User: The target is RteC protein from Bacteroidales, perhaps just one domain of it. The binder is a 75-residue miniprotein. These are the sequences.
Target: MFLQKTLAIINAELNLLDLRIKHPEPFQQQKERTSISPLYLTTETYLVEIMEIVSGLFLSKRIVTHTGAESPLTEIGRAFEHLFNIKLGDIHKKHESVISRKPSKVTEFLDTLRKAITKESKNKGYL
Starting binder: SKKKKKKLKKEILKSFKKLAKKIEKYYGGKNADEQISKMEDFLDHPDDDDDSMVFQLKDKDGNVVFSQTVILDDD

Predicted structure:
Amino acid sequence: MFLQKTLAIINAELNLLDLRIKHPEPFQQQKERTSISPLYLTTETYLVEIMEIVSGLFLSKRIVTHTGAESPLTEIGRAFEHLFNIKLGDIHKKHESVISRKPSKVTEFLDTLRKAITKESKNKGYL
Amino acid sequence: SKKKKKKLKKEILKSFKKLAKKIEKYYGGKNADEQISKMEDFLDHPDDDDDSMVFQLKDKDGNVVFSQTVILDDD
């Protein structure tokens, strides 16, 4: 159950922080974080914006597995969860939420990204 | 159950407030009050389009020292 897991994680983090305050030397760990991405989203980012990217990549048919087969939506979603240290929950449900939005919103974040790239190109004199 | 879910949300907010204030005190970050308000609003007024949101607490240099996705769906 997601809410119960969230509460448990917050309480565990409180306990670890209390230990760190009391015993700072034992918690000076190596920088080896082999399974944790160093990237995080800003607090202004909505998870539906990430799902726009995931949905777009899936629908593009350009993402493949190591066998060369078309990647399932869920594998692309889980890769983004790893990349940004987030949880998307039910990826199929979120994908449906993206594509069922109003026409003005369905690609809103993708359009923002397109405009950001175009602006930088103009600022550097390529456009 | 609605009653159990409301109780869990109240506990989450209480524990998150404690964590945010301790991180602010220990690491010197300035975003604790913002994130506490964001969590309270999210738990009370979830968006139709998004039943999940990420919350982050930072140190004085802006480095993320805690990050947690909160999902309201009980599945």
What does the site on the target look like?

Expert: It combines a helix near the target's start, running from about Phe2 to Ile21, with the loop from Tyr40 to Tyr46 and a second loop around Asn85 to Gly89. The helix offers greasy side chains such as Leu3, Leu7, Ile10 and Leu14. The loops offer polar side chains and backbone groups open to hydrogen bonds. Lys93, Lys94, Arg101 and Lys105 add positive charge, while Asp18, Glu44 and Glu108 add negative charge. The binder has two helices followed by two strands. Both the complexes and the verdicts on binding here are computed, not measured in a laboratory. The starting binder has no reliable predicted placement on the target.

User: Take the mutant with Lys22Arg in the binder's helix 1, Ile71Val in strand 2 and Asp75Asn in the end loop. How does it compare with the starting binder?

Expert: It is predicted to bind about as well as the start, so the starting binder remains the parent sequence. Arginine keeps lysine's positive charge, valine is slightly smaller than isoleucine, and asparagine removes aspartate's negative charge. Neither version has a dependable placement, so there are no contacts to compare and no explanation to draw from them.

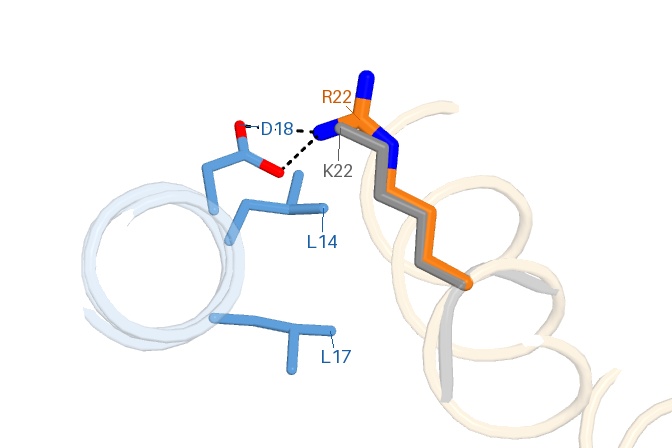
Lys22Arg, with the old side chain in gray, the new one in orange and target residues Leu14, Leu17 and Asp18 in blue; the old binder is laid onto the new pose. Each close-up shows one of several predicted models, with close polar atoms joined by dashes; the discussion ignores those that don't recur across predictions.

User: What about Ser67Asn alone, in strand 2 of the binder?

Expert: This change is predicted to strengthen binding, and the mutant becomes the parent sequence. Ser67 had no reliable placement to describe. Asn67 now lies against the target's Tyr40, and its side chain hydrogen-bonds to the backbone of the target's Asn85. A likely reason is that asparagine is longer than serine and carries a polar amide, which suits a spot with both a ring and an open backbone group.

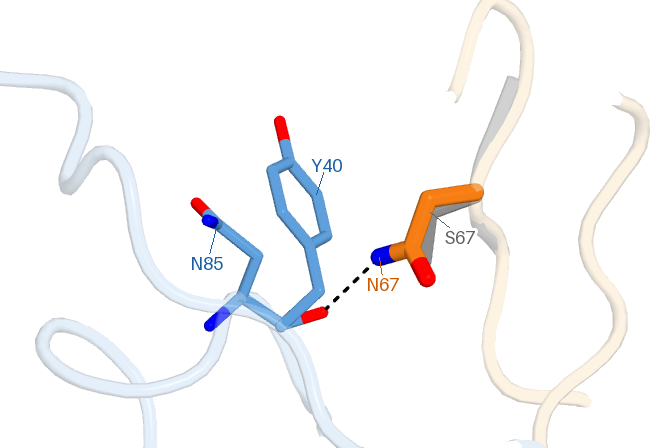
Ser67Asn beside target residues Tyr40 and Asn85.

User: Next come Ser52Gly in strand 1 and Thr69Ser in strand 2, made together. Both make side chains smaller. What happens?

Expert: Predicted affinity increases, and this mutant is the new parent sequence. Ser52 hydrogen-bonded to the target's Lys94; Gly52 instead pairs backbone to backbone with the target's Leu47. Position 69 hardly changes its role: threonine and serine both rest on Lys87 of the target and hydrogen-bond to its backbone. Elsewhere, the binder's Leu19 gains contact with Ile10 and its Gln35 with Thr43, while Val54 loses Leu47. The new backbone pairing may contribute, but the two changes were not separated.

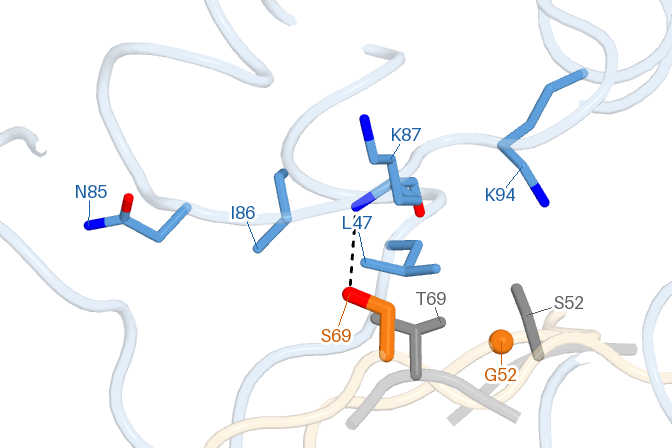
Thr69Ser and Ser52Gly, with target residues Leu47, Asn85, Ile86, Lys87 and Lys94.

User: Now Lys18Arg in helix 1 with Leu72Ile in the loop after strand 2. Both are like-for-like swaps.

Expert: The mutant is expected neither to help nor to hurt, so the parent sequence stays. Lysine and arginine at 18 both lie along the target's Leu14, and leucine and isoleucine at 72 both make only light contact with Leu3. Similar charge and similar greasiness plausibly explain the matching result. Small shifts elsewhere, with the binder's Asp73 gaining Phe2 and Tyr27 losing Leu17, bring no clear difference.

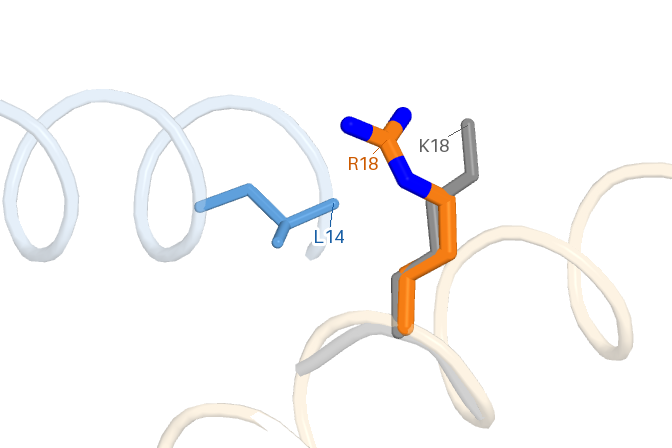
Lys18Arg next to the target's Leu14.

User: Consider Leu8Ile in helix 1, Val54Ala in strand 1 and Asn67Ser in strand 2.

Expert: Together they are predicted to weaken binding, and the parent sequence is kept. Ile8 holds the same target neighbors as Leu8, namely Leu3 and Gln4. Val54 had light contact with Leu41, Thr43, Thr45, Leu47 and Ile86, and the smaller Ala54 has no steady contact. Ser67 loses both Tyr40 and the hydrogen bond to the backbone of Asn85. The shorter side chains at 54 and 67 may be to blame, though the trio can't be divided into shares.

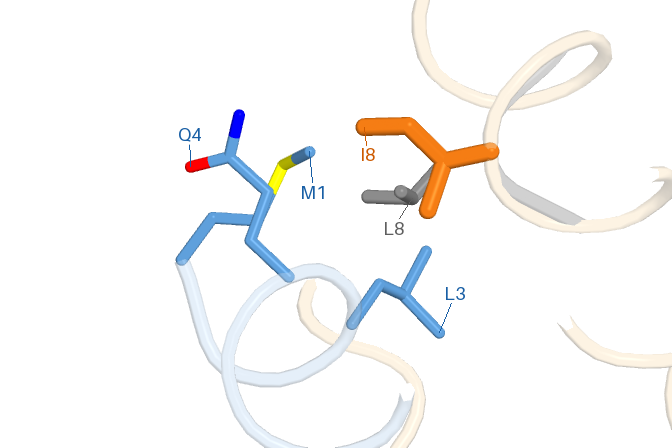
Leu8Ile with target residues Met1, Leu3 and Gln4, the old binder laid onto the new pose.

User: How about a single change in strand 1, Gln56Ile? It swaps a polar side chain for a greasy one.

Expert: It is expected to hurt, so the parent sequence stands. Gln56 hydrogen-bonds through its side chain to the backbone of the target's Leu41 and rests on Thr43. Ile56 only grazes Tyr40, Leu41 and Thr43. Isoleucine's side chain can't form hydrogen bonds, which probably costs something here. The binder's Gln35 also loses its hydrogen bond to Thr43, while Val54 regains contact with Leu47.

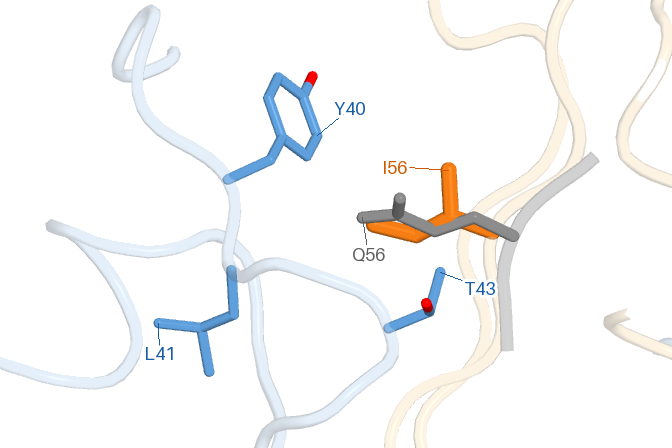
Gln56Ile near target residues Tyr40, Leu41 and Thr43.

User: Then there is a triple mutant: Leu8Phe in helix 1, plus Asn67Leu and Gln68Asn in strand 2.

Expert: Predicted affinity decreases sharply, and the parent sequence is unchanged. In the parent, Leu8 covers the target's Leu3 and Gln4, Asn67 reaches Tyr40 and the backbone of Asn85, and Gln68 sits against Ile9. The mutant has no trustworthy placement, so none of these contacts can be traced. Phenylalanine is bulkier than leucine, and leucine at 67 lacks asparagine's polar group; either could matter, but the test doesn't say which.

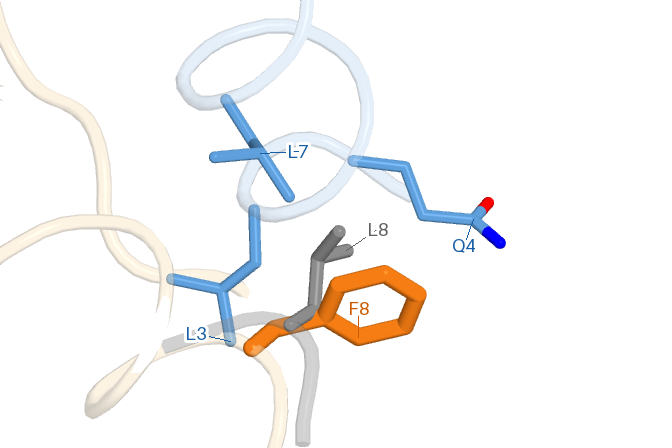
Leu8Phe, with target residues Leu3, Gln4 and Leu7.

User: What does Ile12Pro do, alone in the middle of helix 1?

Expert: It is predicted to weaken binding severely, leaving the parent sequence in place. Ile12 nestles among the target's Leu3, Thr6 and Leu7, and with proline the predicted placement is no longer reliable. Proline tends to break helices, so the likely damage is to the helix that presents this whole greasy face, beyond the loss of one side chain.

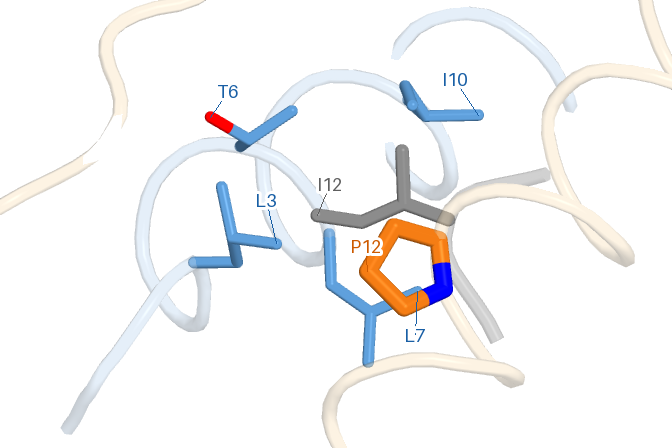
Ile12Pro facing target residues Leu3, Thr6, Leu7 and Ile10.

User: Next, Glu11Ser in helix 1, Asp51Lys in the loop before strand 1, and Gln56Met in strand 1.

Expert: This mutant is expected to reduce affinity, and the parent sequence is retained. Ser11 still touches the target's Leu7, as Glu11 did. Asp51 forms a salt bridge with Lys94, and Lys51 has no steady contact. Met56 moves onto Tyr40, giving up Thr43 and the hydrogen bond to the backbone of Leu41. Putting a positive charge near the target's lysine is a plausible cost, but the three changes came together. The binder's Leu19 and Ile71 also lose their contacts with Ile10 and Leu88.

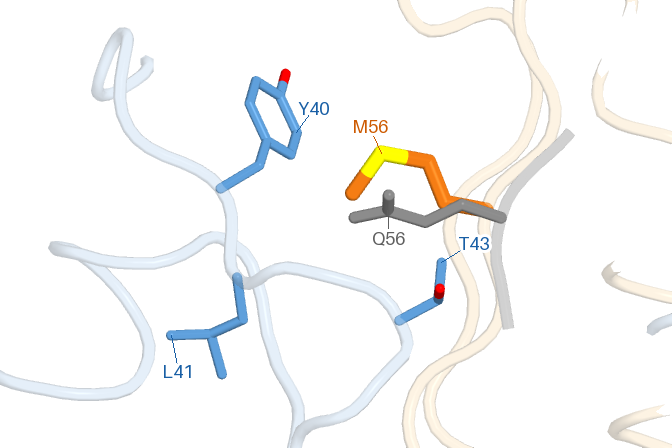
Gln56Met with target residues Tyr40, Leu41 and Thr43.

User: Back to position 12: what if the change is Ile12Tyr, which keeps a large side chain but adds a ring and a hydroxyl?

Expert: It is predicted to weaken binding, so the parent sequence carries on. Tyr12 keeps the target's Thr6 and Leu7 and gains Ile10, but loses Leu3. The binder's Gln68 gains a hydrogen bond to the backbone of Thr6, yet Lys5, Lys38 and Asp50 lose contacts with Leu3, Thr43 and Val48. Tyrosine's greater bulk and polarity may suit this greasy spot less well than isoleucine.

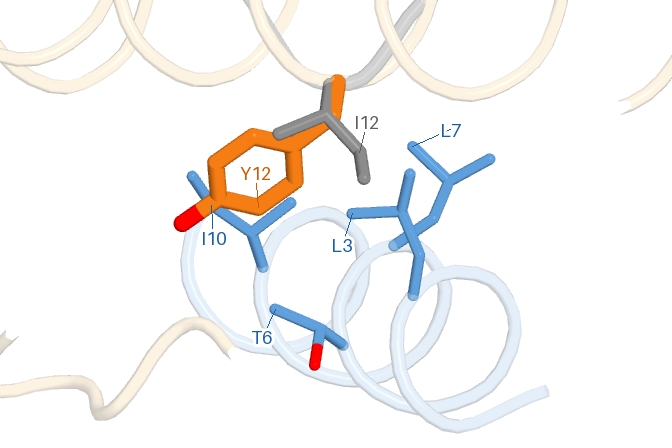
Ile12Tyr among target residues Leu3, Thr6, Leu7 and Ile10.

User: Now Leu19Tyr in helix 1, Asp47Pro in the loop before strand 1, and Asn67Asp in strand 2.

Expert: The combination is expected to hurt badly, and the parent sequence is kept. Leu19 lies against the target's Ile10, Glu13 and Leu14, Asp47 lightly meets Lys105, and Asn67 holds Tyr40 and the backbone of Asn85. No dependable placement survives in the mutant. A larger polar ring, a lost negative charge and an added one arrive at once, so the cause can't be assigned.

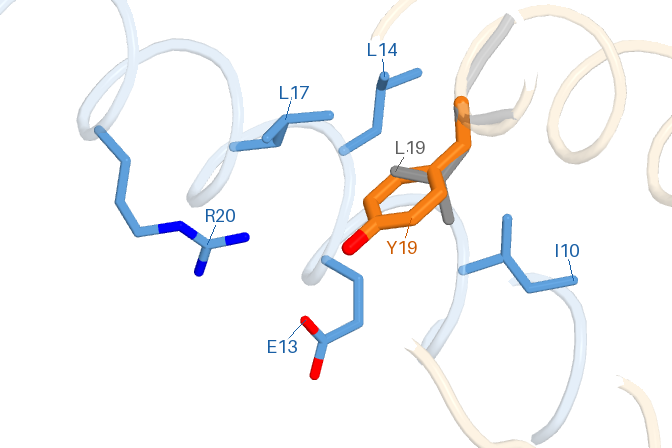
Leu19Tyr, with target residues Ile10, Glu13, Leu14, Leu17 and Arg20.

User: And Glu11Gln by itself, which removes a charge but hardly alters the size?

Expert: Binding is predicted to stay about the same, and so does the parent sequence. Both side chains rest on the target's Leu7. Since that neighbor is uncharged, the negative charge at 11 probably matters little.

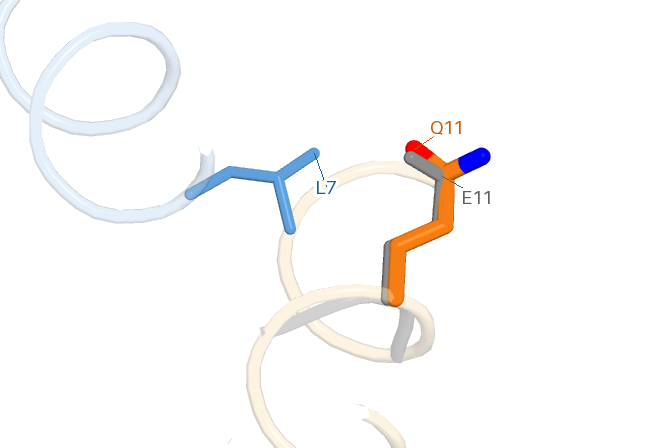
Glu11Gln beside the target's Leu7.

User: Next are Asp48Glu in the loop before strand 1, Gln56Ile in strand 1 and Asn67Ser in strand 2.

Expert: Predicted affinity decreases, and the parent sequence remains. Position 48 has no steady target contact with either acid. Ile56 again loses the hydrogen bond to the backbone of Leu41, keeping only slight contact with Tyr40 and Leu41. Ser67 stays on Tyr40 but drops the hydrogen bond to the backbone of Asn85. Lost polar contacts at 56 and 67 are a reasonable explanation, without a clear split between them.

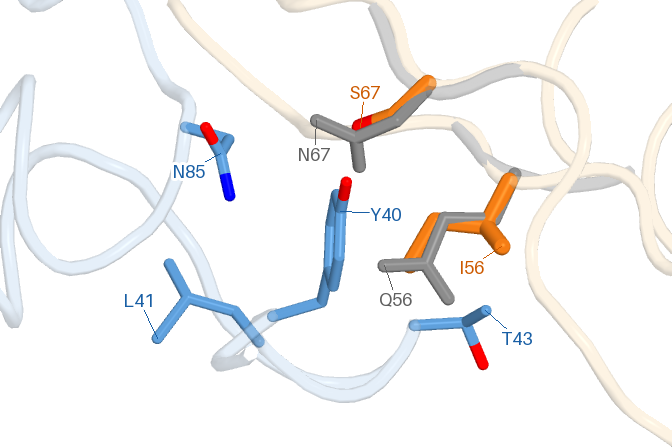
Gln56Ile and Asn67Ser, with target residues Tyr40, Leu41, Thr43 and Asn85.

User: What about Lys38Asn alone in helix 2?

Expert: This one is predicted to weaken binding, so the parent sequence is not replaced. Lys38 lies over the target's Thr43 and its side chain hydrogen-bonds to that residue's backbone. Asn38 makes no steady contact. Asparagine is polar too, but shorter, so it probably falls short of the loop.

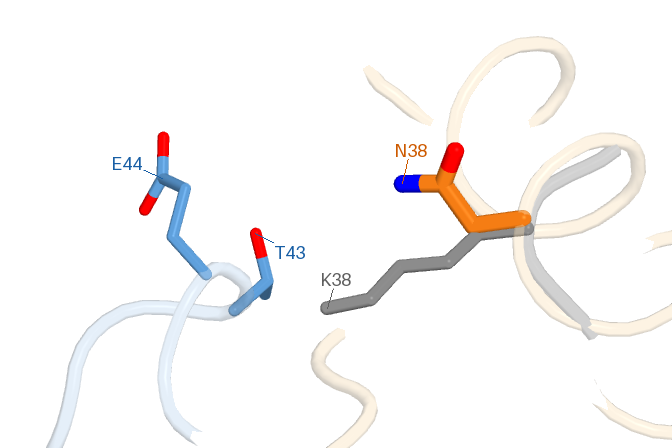
Lys38Asn near target residues Thr43 and Glu44.

User: Now Asp50Tyr in the loop before strand 1, Met53Lys in strand 1 and Gln68Val in strand 2.

Expert: The trio is expected to enhance affinity, and it becomes the parent sequence. Tyr50 keeps Asp50's contacts with the target's Tyr46 and Val48 and adds a hydrogen bond to Glu108. Lys53 stays on Tyr46, as Met53 did, and its side chain hydrogen-bonds to the backbone of Thr43. Val68 touches Thr6 and Ile9 only lightly, where Gln68 sat firmly on Ile9. Nearby, Lys38 trades its Thr43 contacts for a salt bridge with Glu44, Phe66 reaches Ile9, and the backbone of Ser69 hydrogen-bonds to Thr6. The added polar contacts at 50 and 53 may help, but no change was tested alone.

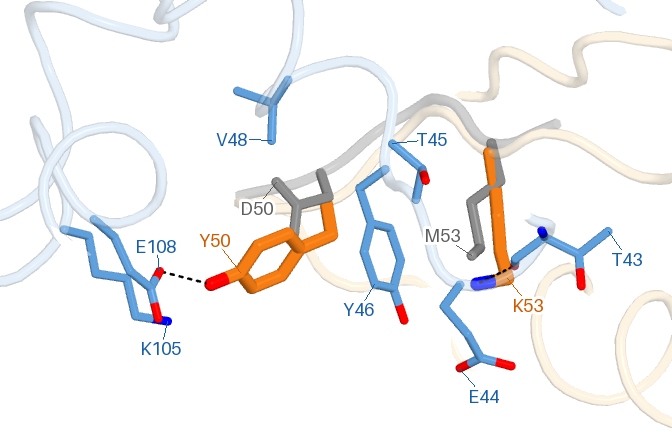
Met53Lys and Asp50Tyr, with target residues Thr43, Glu44, Thr45, Tyr46, Val48, Lys105 and Glu108.

User: On that parent, take Gln35Ser in helix 2 with Gln56Ile and Lys58Leu in strand 1.

Expert: The mutant is predicted to strengthen binding and takes over as the parent sequence. Ser35 gives up Gln35's hydrogen bond to the target's Thr43 and keeps only slight contact. Ile56 loses the side-chain bond to the backbone of Leu41, but now lies on Thr42, while its own backbone hydrogen-bonds to Thr43. Position 58 has no steady contact before or after. Lys38 regains Thr43 and Phe42 gains Tyr46, though Glu34 comes near Glu44, an unfavorable pairing of like charges. Ile71 also loses Leu88. Gln56Ile alone was predicted to hurt in an earlier parent, so its effect seems to depend on its surroundings; the contacts don't settle why.

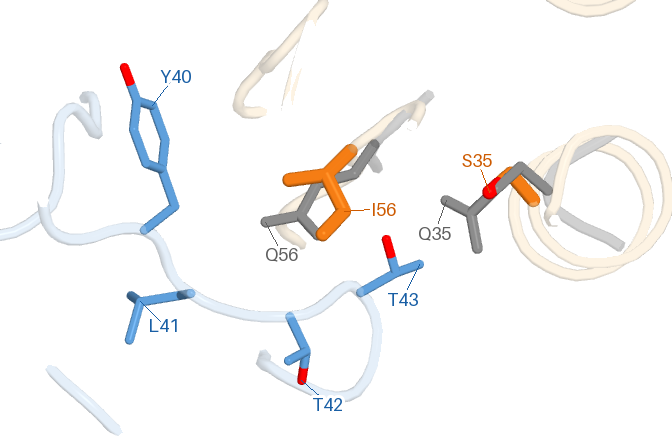
Gln56Ile and Gln35Ser, with target residues Tyr40, Leu41, Thr42 and Thr43.

User: Which design is the overall best, then?

Expert: It is that last mutant, predicted to bind far better than the starting binder, with a confident computed interface.
Best design: SKKKKKKLKKEILKSFKKLAKKIEKYYGGKNADESISKMEDFLDHPDDDYDGKVFILLDKDGNVVFNVSVILDDD

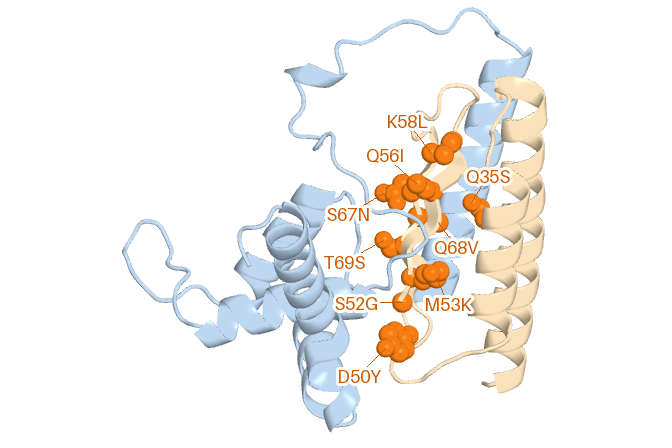
The whole final complex, with the target in pale blue, the binder in pale orange and the side chains that differ from the start as orange spheres.

User: So what does this target want from a binder?

Expert: The predictions favor a greasy face on helix 1, with Leu8, Ile12, Phe16 and Leu19 covering the target's first helix. Ile12 has the clearest support: tyrosine there is predicted to hurt, and proline to hurt far more. The replacements tried at 8 and 19 came only in mixed mutants, so those positions are less certain. Position 11 tolerates glutamate or glutamine, and 18 appears to accept lysine or arginine.

Against the loops, the predictions favor side chains that reach backbone groups. Asn67 is the best supported, since it helped alone; serine, leucine and aspartate there appeared only in weaker mixtures. Lys38 also matters, as asparagine is too short a substitute by this account. Tyr50 and Lys53 look useful for Glu108 and the backbone of Thr43, though they were tested only together. At 56, glutamine suited the earlier parent and isoleucine sits in the best design, so the choice should be judged in context.

Charge should complement the target. In the final model, Asp49 pairs with Lys105, Asp51 with Lys94, and Asp73 and Asp75 with Lys93, while Lys22 pairs with Asp18 and Lys38 with Glu44. What the predictions advise against is proline within helix 1 and short side chains where reach is needed. Lysine at 51 is a likely but unisolated risk, and Glu34 near Glu44 is a remaining blemish whose replacement is untested.